Reshaping a nanobody against an Ig-like domain

The starting design is a 117-residue nanobody that sits across strands and neighbouring loops of an Ig-like domain-containing protein from Eupercaria. Every structure and binding outcome here is computed, not measured.

Target: MELLPLLCLCLLTRSGVTSAQTNGPAPITVEEDRYVMLPCSLSNKEDITSGVFDWKKDGADAFFYANGQHSNTGRGGQIQQFKGRVFHFEDELKHGNASIIITNTKVADSGNYTCYFPKLQPPQTFKIELVVGEYVH

Starting nanobody: QVQLQESGGGLVQAGGSLRLSCKASGITFRFSLLTWYRQAPGKERELVALILDSGLTSTVDSVKGRFTISRDNVQNTVYLEMNNLKPEDTAVYYCNAENQALNASYWGQGTQVTVSS

Backbone model:
Amino acid sequence: MELLPLLCLCLLTRSGVTSAQTNGPAPITVEEDRYVMLPCSLSNKEDITSGVFDWKKDGADAFFYANGQHSNTGRGGQIQQFKGRVFHFEDELKHGNASIIITNTKVADSGNYTCYFPKLQPPQTFKIELVVGEYVH
Amino acid sequence: QVQLQESGGGLVQAGGSLRLSCKASGITFRFSLLTWYRQAPGKERELVALILDSGLTSTVDSVKGRFTISRDNVQNTVYLEMNNLKPEDTAVYYCNAENQALNASYWGQGTQVTVSS
């Protein structure tokens, strides 16, 4: 009777759940009622404080920023699901960091996210899959 | 036993300043998301500011430029520096520590901030 294969199988299934540490785009996984950072950073770290970045989930508006105005300052279009739960990092904009944090995560937050910079030449798009699990015991 | 204990609240005149502290015992704040929330009478609890272990911060627009969150992982303390206080900042302020590796979320009991006009 081999105990080692069962142990290896458990470790393998647990170790494959991060997007930042695998070759290619792996989904980001988090449990509900937690938080998650969705990374979006320009490699050249250019200042985007006066720029535009646009986060969508499955084509719906998750978070929009343009030159100091954004979804939490009353810019329209953010779907109700995200109101009051999505935040950017103001002091990181000068370093090209358009990452967002989603607080109080919900299973319904699962989906395909895009981070889009329409004013760059050329425009750039980053894609992330988020999977929110129902709970952790 | 894990406890989070807020301090530094009180009564202050509009335009004044307060510094809130939240100290943990029984757990380290390292690797935790730390958040200040507030709840005004008759209103839902709302997020005010957050800080990750990396030092990244976010603040809600209603307090942007007036409130600053910071952390000291050695002293296991998170701070909220509140300047230019307004009557609408009157609320009970709560600290929260969320550690995803431990699958744990802890709340303080709250500290009252009252801003008189």

Numbering is sequential along each chain. The binder's CDR3 loop meets target Arg34 and Tyr35, leucines in CDR1 and CDR2 cover target Tyr35, Phe89 and Ile101, and the framework reaches target His70, Phe87 and Glu90. Each step makes swaps in the template, the best binder so far.

Q: Leu50, in CDR2, rests against target Ile101. Is Leu50Glu a gain-of-affinity swap?

A: No, predicted affinity falls sharply, and no reliable pose emerges. Burying a charge against this greasy surface is probably too costly.

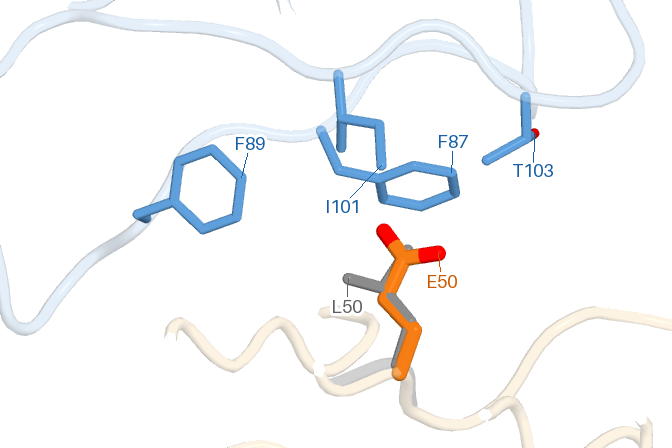
Leu50Glu overlaid on the template's pose near target Phe87 and Ile101, with the old side chain gray, the new orange and target residues blue. Here and below, any dashes link polar atoms that lie close in one sampled model; the description keeps to bonds found in a majority of the models.

Q: Gln100, in CDR3, lies against target Tyr35 and hydrogen-bonds to its backbone. Does Gln100Phe enhance affinity?

A: No, modelled affinity is greatly diminished. The binder's placement becomes uncertain, perhaps because phenylalanine replaces a polar amide with a bulky ring.

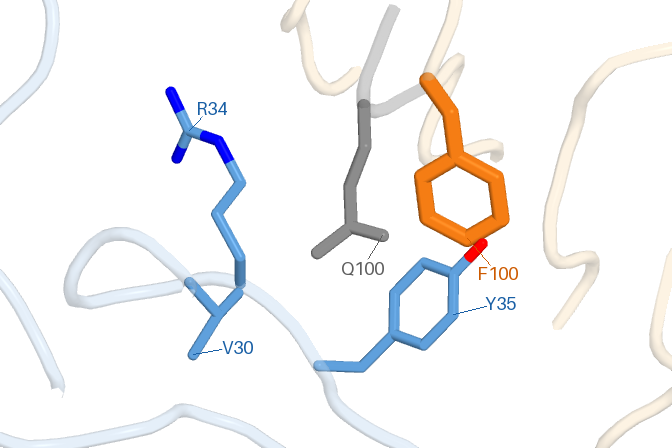
Gln100Phe overlaid on the template's pose, beside target Arg34 and Tyr35.

Q: Ser54 in CDR2 and Asn99 in CDR3 make no lasting target contact. Is Ser54Thr/Asn99Asp better, worse or equivalent?

A: A better predicted binder, and the new template. Neither new residue engages the target, but binder Ser32 now hydrogen-bonds to target Tyr35, and binder Asn103 meets target Glu31. The benefit may come indirectly, through loop shape.

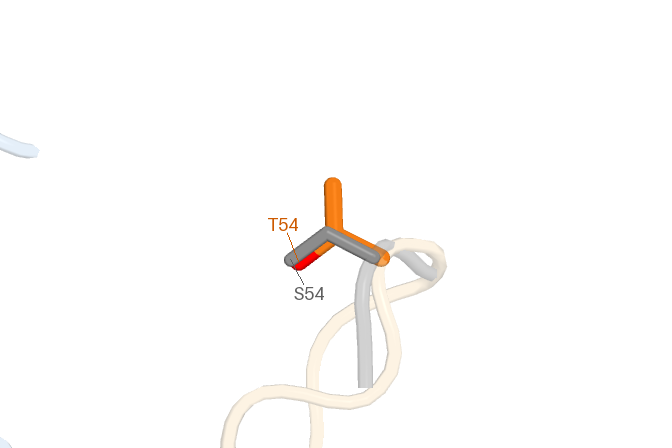
Ser54Thr, with no target residue close enough to draw.

Q: Leu33, in CDR1, touches target Tyr35 and Ile101, while Gln100 now only grazes Tyr35. Does Leu33Met/Gln100Asn gain affinity?

A: Yes, computed affinity improves, and both swaps carry forward. Met33 keeps the Tyr35 contact, while Asn100 nestles against target Arg34 and Tyr35, hydrogen-bonding to the latter's backbone. Either swap could be improving the fit around that tyrosine.

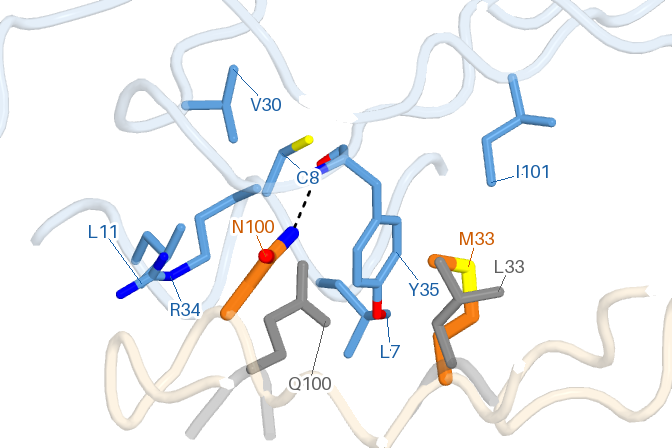
Leu33Met/Gln100Asn with target Arg34, Tyr35 and Ile101.

Q: Phe31, in CDR1, has no regular partner, while Ser58, in CDR2, hydrogen-bonds to the backbone of target His88. Does Phe31Ile/Ser58Trp enhance affinity?

A: No, predicted affinity is much diminished, with no convincing pose. Tryptophan may be too large to approach the backbone as serine does, though the swaps' effects cannot be separated.

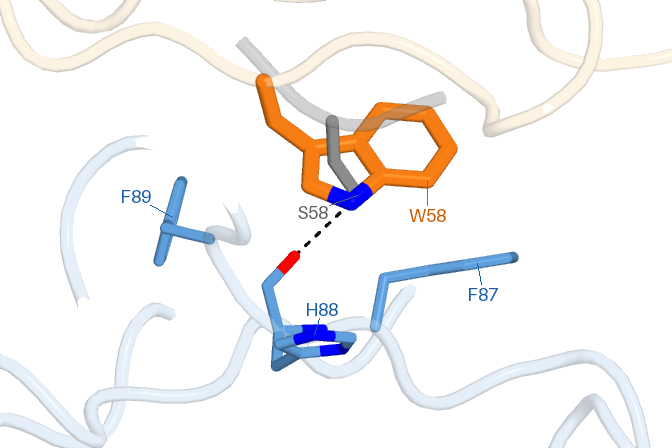
Ser58Trp with target Phe87, His88 and Phe89.

Q: Ser58 bonds to target His88, and Asn100 engages target Arg34 and Tyr35. Is Ser58Arg/Asn100Leu better, worse or equivalent?

A: A far worse predicted binder, lacking a dependable placement. Both swaps remove small polar side chains, plausibly breaking their bonds to the target backbone.

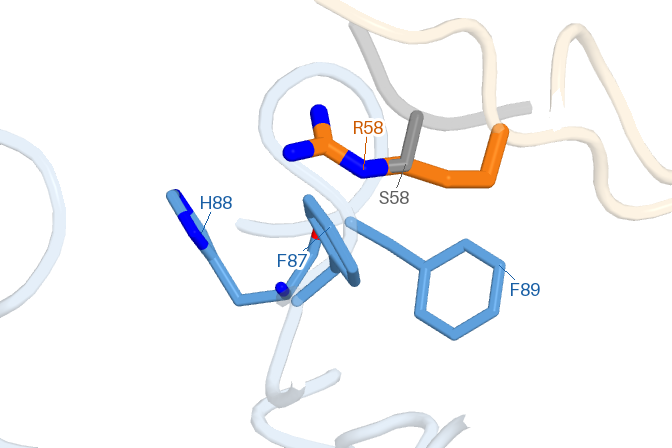
Ser58Arg with target Phe87, His88 and Phe89.

Q: Met33 leans on target Tyr35, while Asp53, in CDR2, has no consistent contact. Is Met33Val/Asp53Ile a gain-of-affinity change?

A: No, computed affinity drops steeply, and the pose is unresolved. Short, branched valine may miss Tyr35, or isoleucine may disturb CDR2.

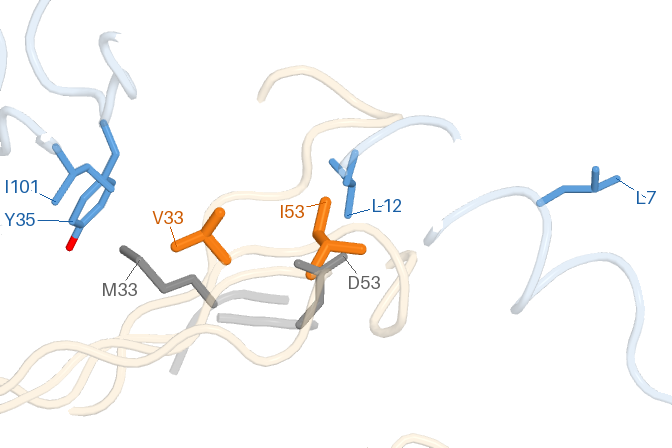
Met33Val/Asp53Ile with target Tyr35 and Ile101.

Q: Asn100 holds target Arg34 and Tyr35, and Ser105, also in CDR3, brushes Arg34. Does Asn100Phe/Ser105Ile enhance affinity?

A: No, modelled affinity is greatly diminished. The binder shifts, leaving Phe100 grazing target Arg14 and Ser15, and Ile105 skimming target Asp33 and Arg34. Phe100 is a likely culprit, given its earlier effect alone.

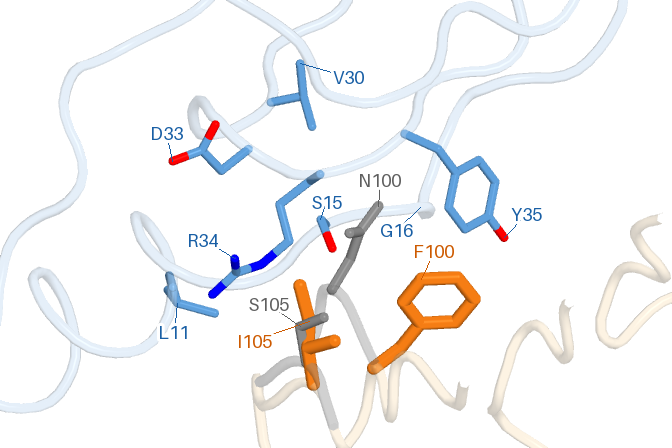
Asn100Phe/Ser105Ile with target Ser15, Asp33, Arg34 and Tyr35.

Q: With Asn100 still against target Arg34 and Tyr35, and Ser105 just reaching Arg34, is Asn100Gln/Ser105Arg better, worse or equivalent?

A: A better predicted binder, which becomes the template. The restored Gln100 lies on Tyr35, while Arg105 forms a salt bridge with target Asp33 and a hydrogen bond with target Asn104. Arginine's reach and positive charge probably help, although it is never tested alone.

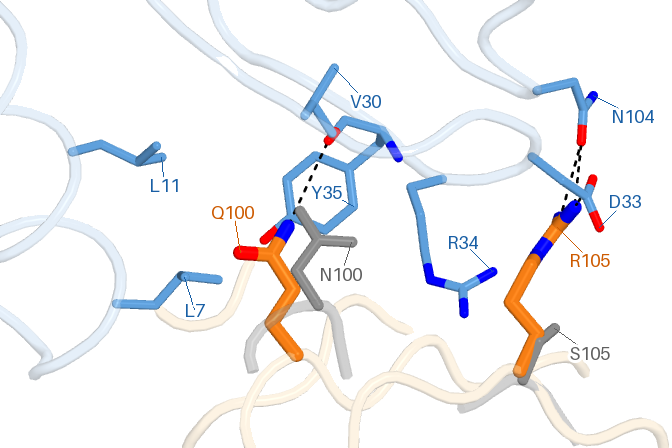
Asn100Gln/Ser105Arg with target Asp33, Tyr35 and Asn104.

Q: Met33 contacts target Tyr35, and Leu50 now rests on target Phe87. Does Met33Thr/Leu50Tyr gain affinity?

A: No, predicted affinity plunges, and no trustworthy pose appears. Threonine may be too short, like valine before it, while tyrosine may crowd the hydrophobic patch.

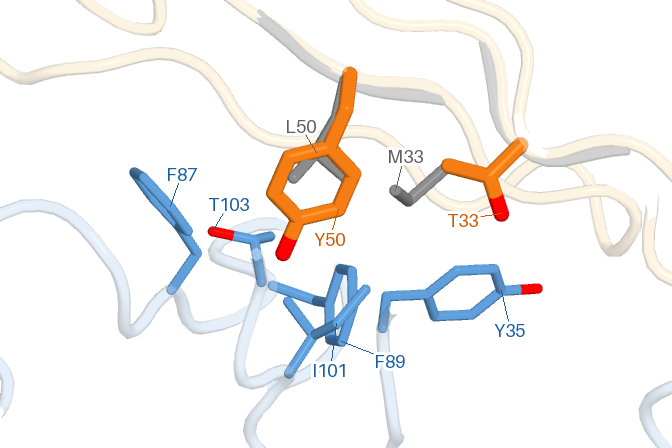
Met33Thr/Leu50Tyr overlaid on the template's pose, near target Tyr35, Phe87 and Ile101.

Q: Ser58 bonds to target His88 and touches Phe89. Glu98, in CDR3, lies along target Arg34 and Tyr35, bonding to the latter's backbone. Does Ser58Tyr/Glu98Arg enhance affinity?

A: No, computed affinity is severely diminished, with no settled placement. Tyrosine may not fit, and Arg98 would likely repel target Arg34.

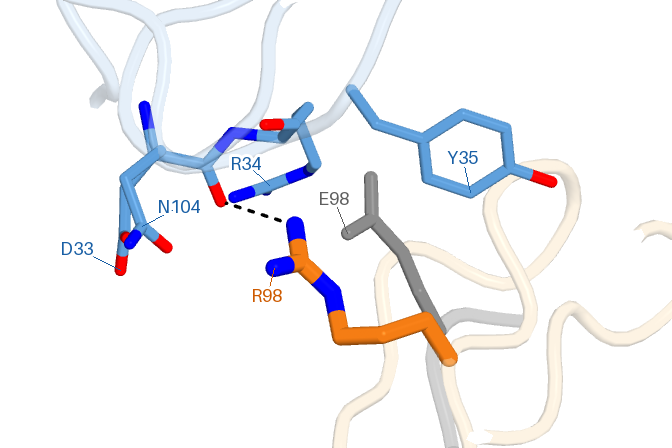
Glu98Arg with target Asp33, Arg34 and Tyr35.

Q: Phe31 still lacks a partner, and Asp53 now grazes target Tyr35. Is Phe31Trp/Asp53Gln better, worse or equivalent?

A: About equivalent in predicted binding, so the template stays. Trp31 makes no lasting contact, while Gln53 hydrogen-bonds to Tyr35. That bond may merely replace one with water.

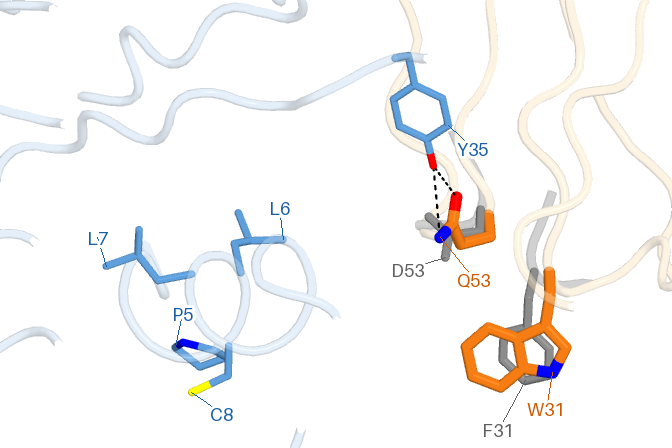
Phe31Trp/Asp53Gln with target Leu6, Leu7 and Tyr35.

Q: Ser58 and Glu98 hydrogen-bond to the backbones of target His88 and Tyr35, respectively. Is Ser58Val/Glu98Phe a gain-of-affinity change?

A: No, modelled affinity falls heavily. Val58 sits against target Phe87 and Phe89, and Phe98 against target Arg34 and Tyr35, but both backbone bonds vanish. Nonpolar contact apparently cannot replace the polar interactions.

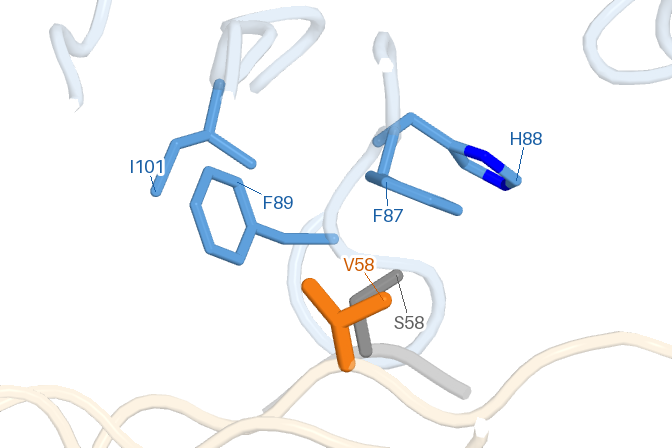
Ser58Val with target Phe87, His88 and Phe89.

Q: Phe31 remains unengaged, while Arg105 pairs with target Asp33 and Asn104. Does Phe31His/Arg105Tyr enhance affinity?

A: No, predicted affinity is much diminished. His31 finds no partner, and Tyr105 scarcely reaches Asp33. Losing arginine's polar contacts is the likelier cause.

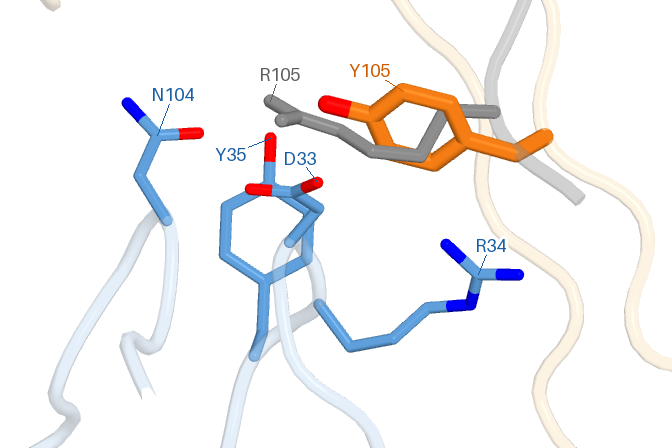
Arg105Tyr with target Asp33, Arg34 and Asn104.

Q: Thr57, in CDR2, lightly brushes target His88 and Phe89. Is Thr57Phe better, worse or equivalent?

A: A better predicted binder, and the swap is kept. Phe57 only skims target Phe89 and Asp91, which does not explain the gain. Elsewhere, binder Ser32 regains its bond to target Tyr35, and Arg105 bonds to the backbone of target Asp33, suggesting a subtle resettling.

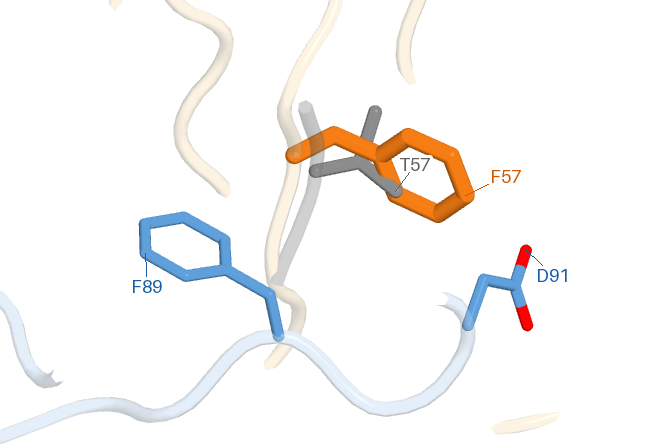
Thr57Phe with target Phe89 and Asp91.

Q: Leu56, in CDR2, covers target Phe89 and Glu92, while Arg105 hydrogen-bonds to target Asp33 and Asn104. Does Leu56Tyr/Arg105Asn gain affinity?

A: No, computed affinity drops sharply. Tyr56 keeps leucine's contacts and adds target Met37, but Asn105 loses touch with the target, and binder Asn103 loses bonds to target Glu31 and Arg34. Asparagine is probably too short to stand in for arginine.

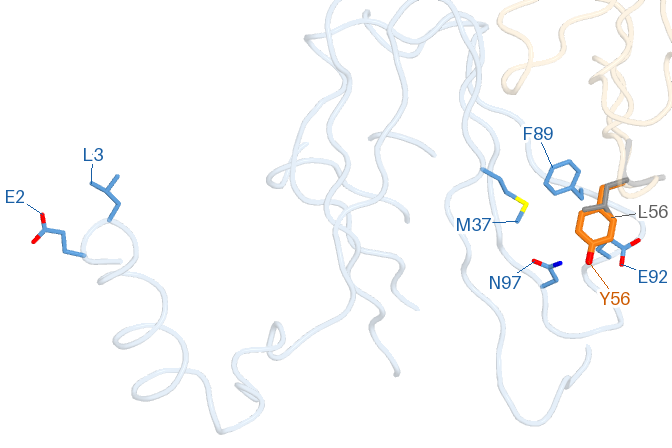
Leu56Tyr with target Met37, Phe89 and Glu92.

The best design carries Leu33Met/Ser54Thr/Thr57Phe/Asn99Asp/Ser105Arg and is predicted to bind far better than the start.

Final nanobody: QVQLQESGGGLVQAGGSLRLSCKASGITFRFSMLTWYRQAPGKERELVALILDTGLFSTVDSVKGRFTISRDNVQNTVYLEMNNLKPEDTAVYYCNAEDQALNARYWGQGTQVTVSS

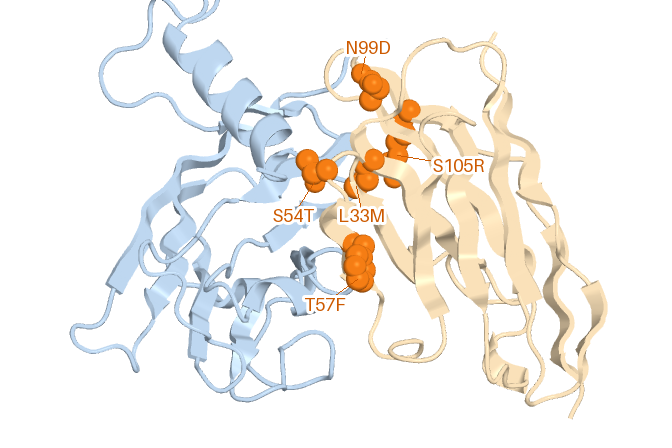
The final complex, with the target pale blue, the binder pale orange and side chains that differ from the start as orange spheres.

The predictions favor a binder that meets the target's Asp33 to Tyr35 stretch with polar CDR3 side chains: glutamate at 98, an amide at 100, asparagine at 103 and a long, positive arginine at 105. Methionine or leucine at binder position 33 supplies nonpolar contact with target Tyr35.

Around target Phe87, Phe89 and Ile101, the favored binder keeps leucines at 47, 50 and 56, with a small serine at 58 bonding to the target backbone. Phenylalanine at 57 helps despite little direct contact.

The clearest things to avoid are glutamate at binder position 50 and phenylalanine at 100, each tested alone. Paired swaps also argue, less directly, against bulky or nonpolar residues at 58, short branched ones at 33, and giving up Glu98 or Arg105.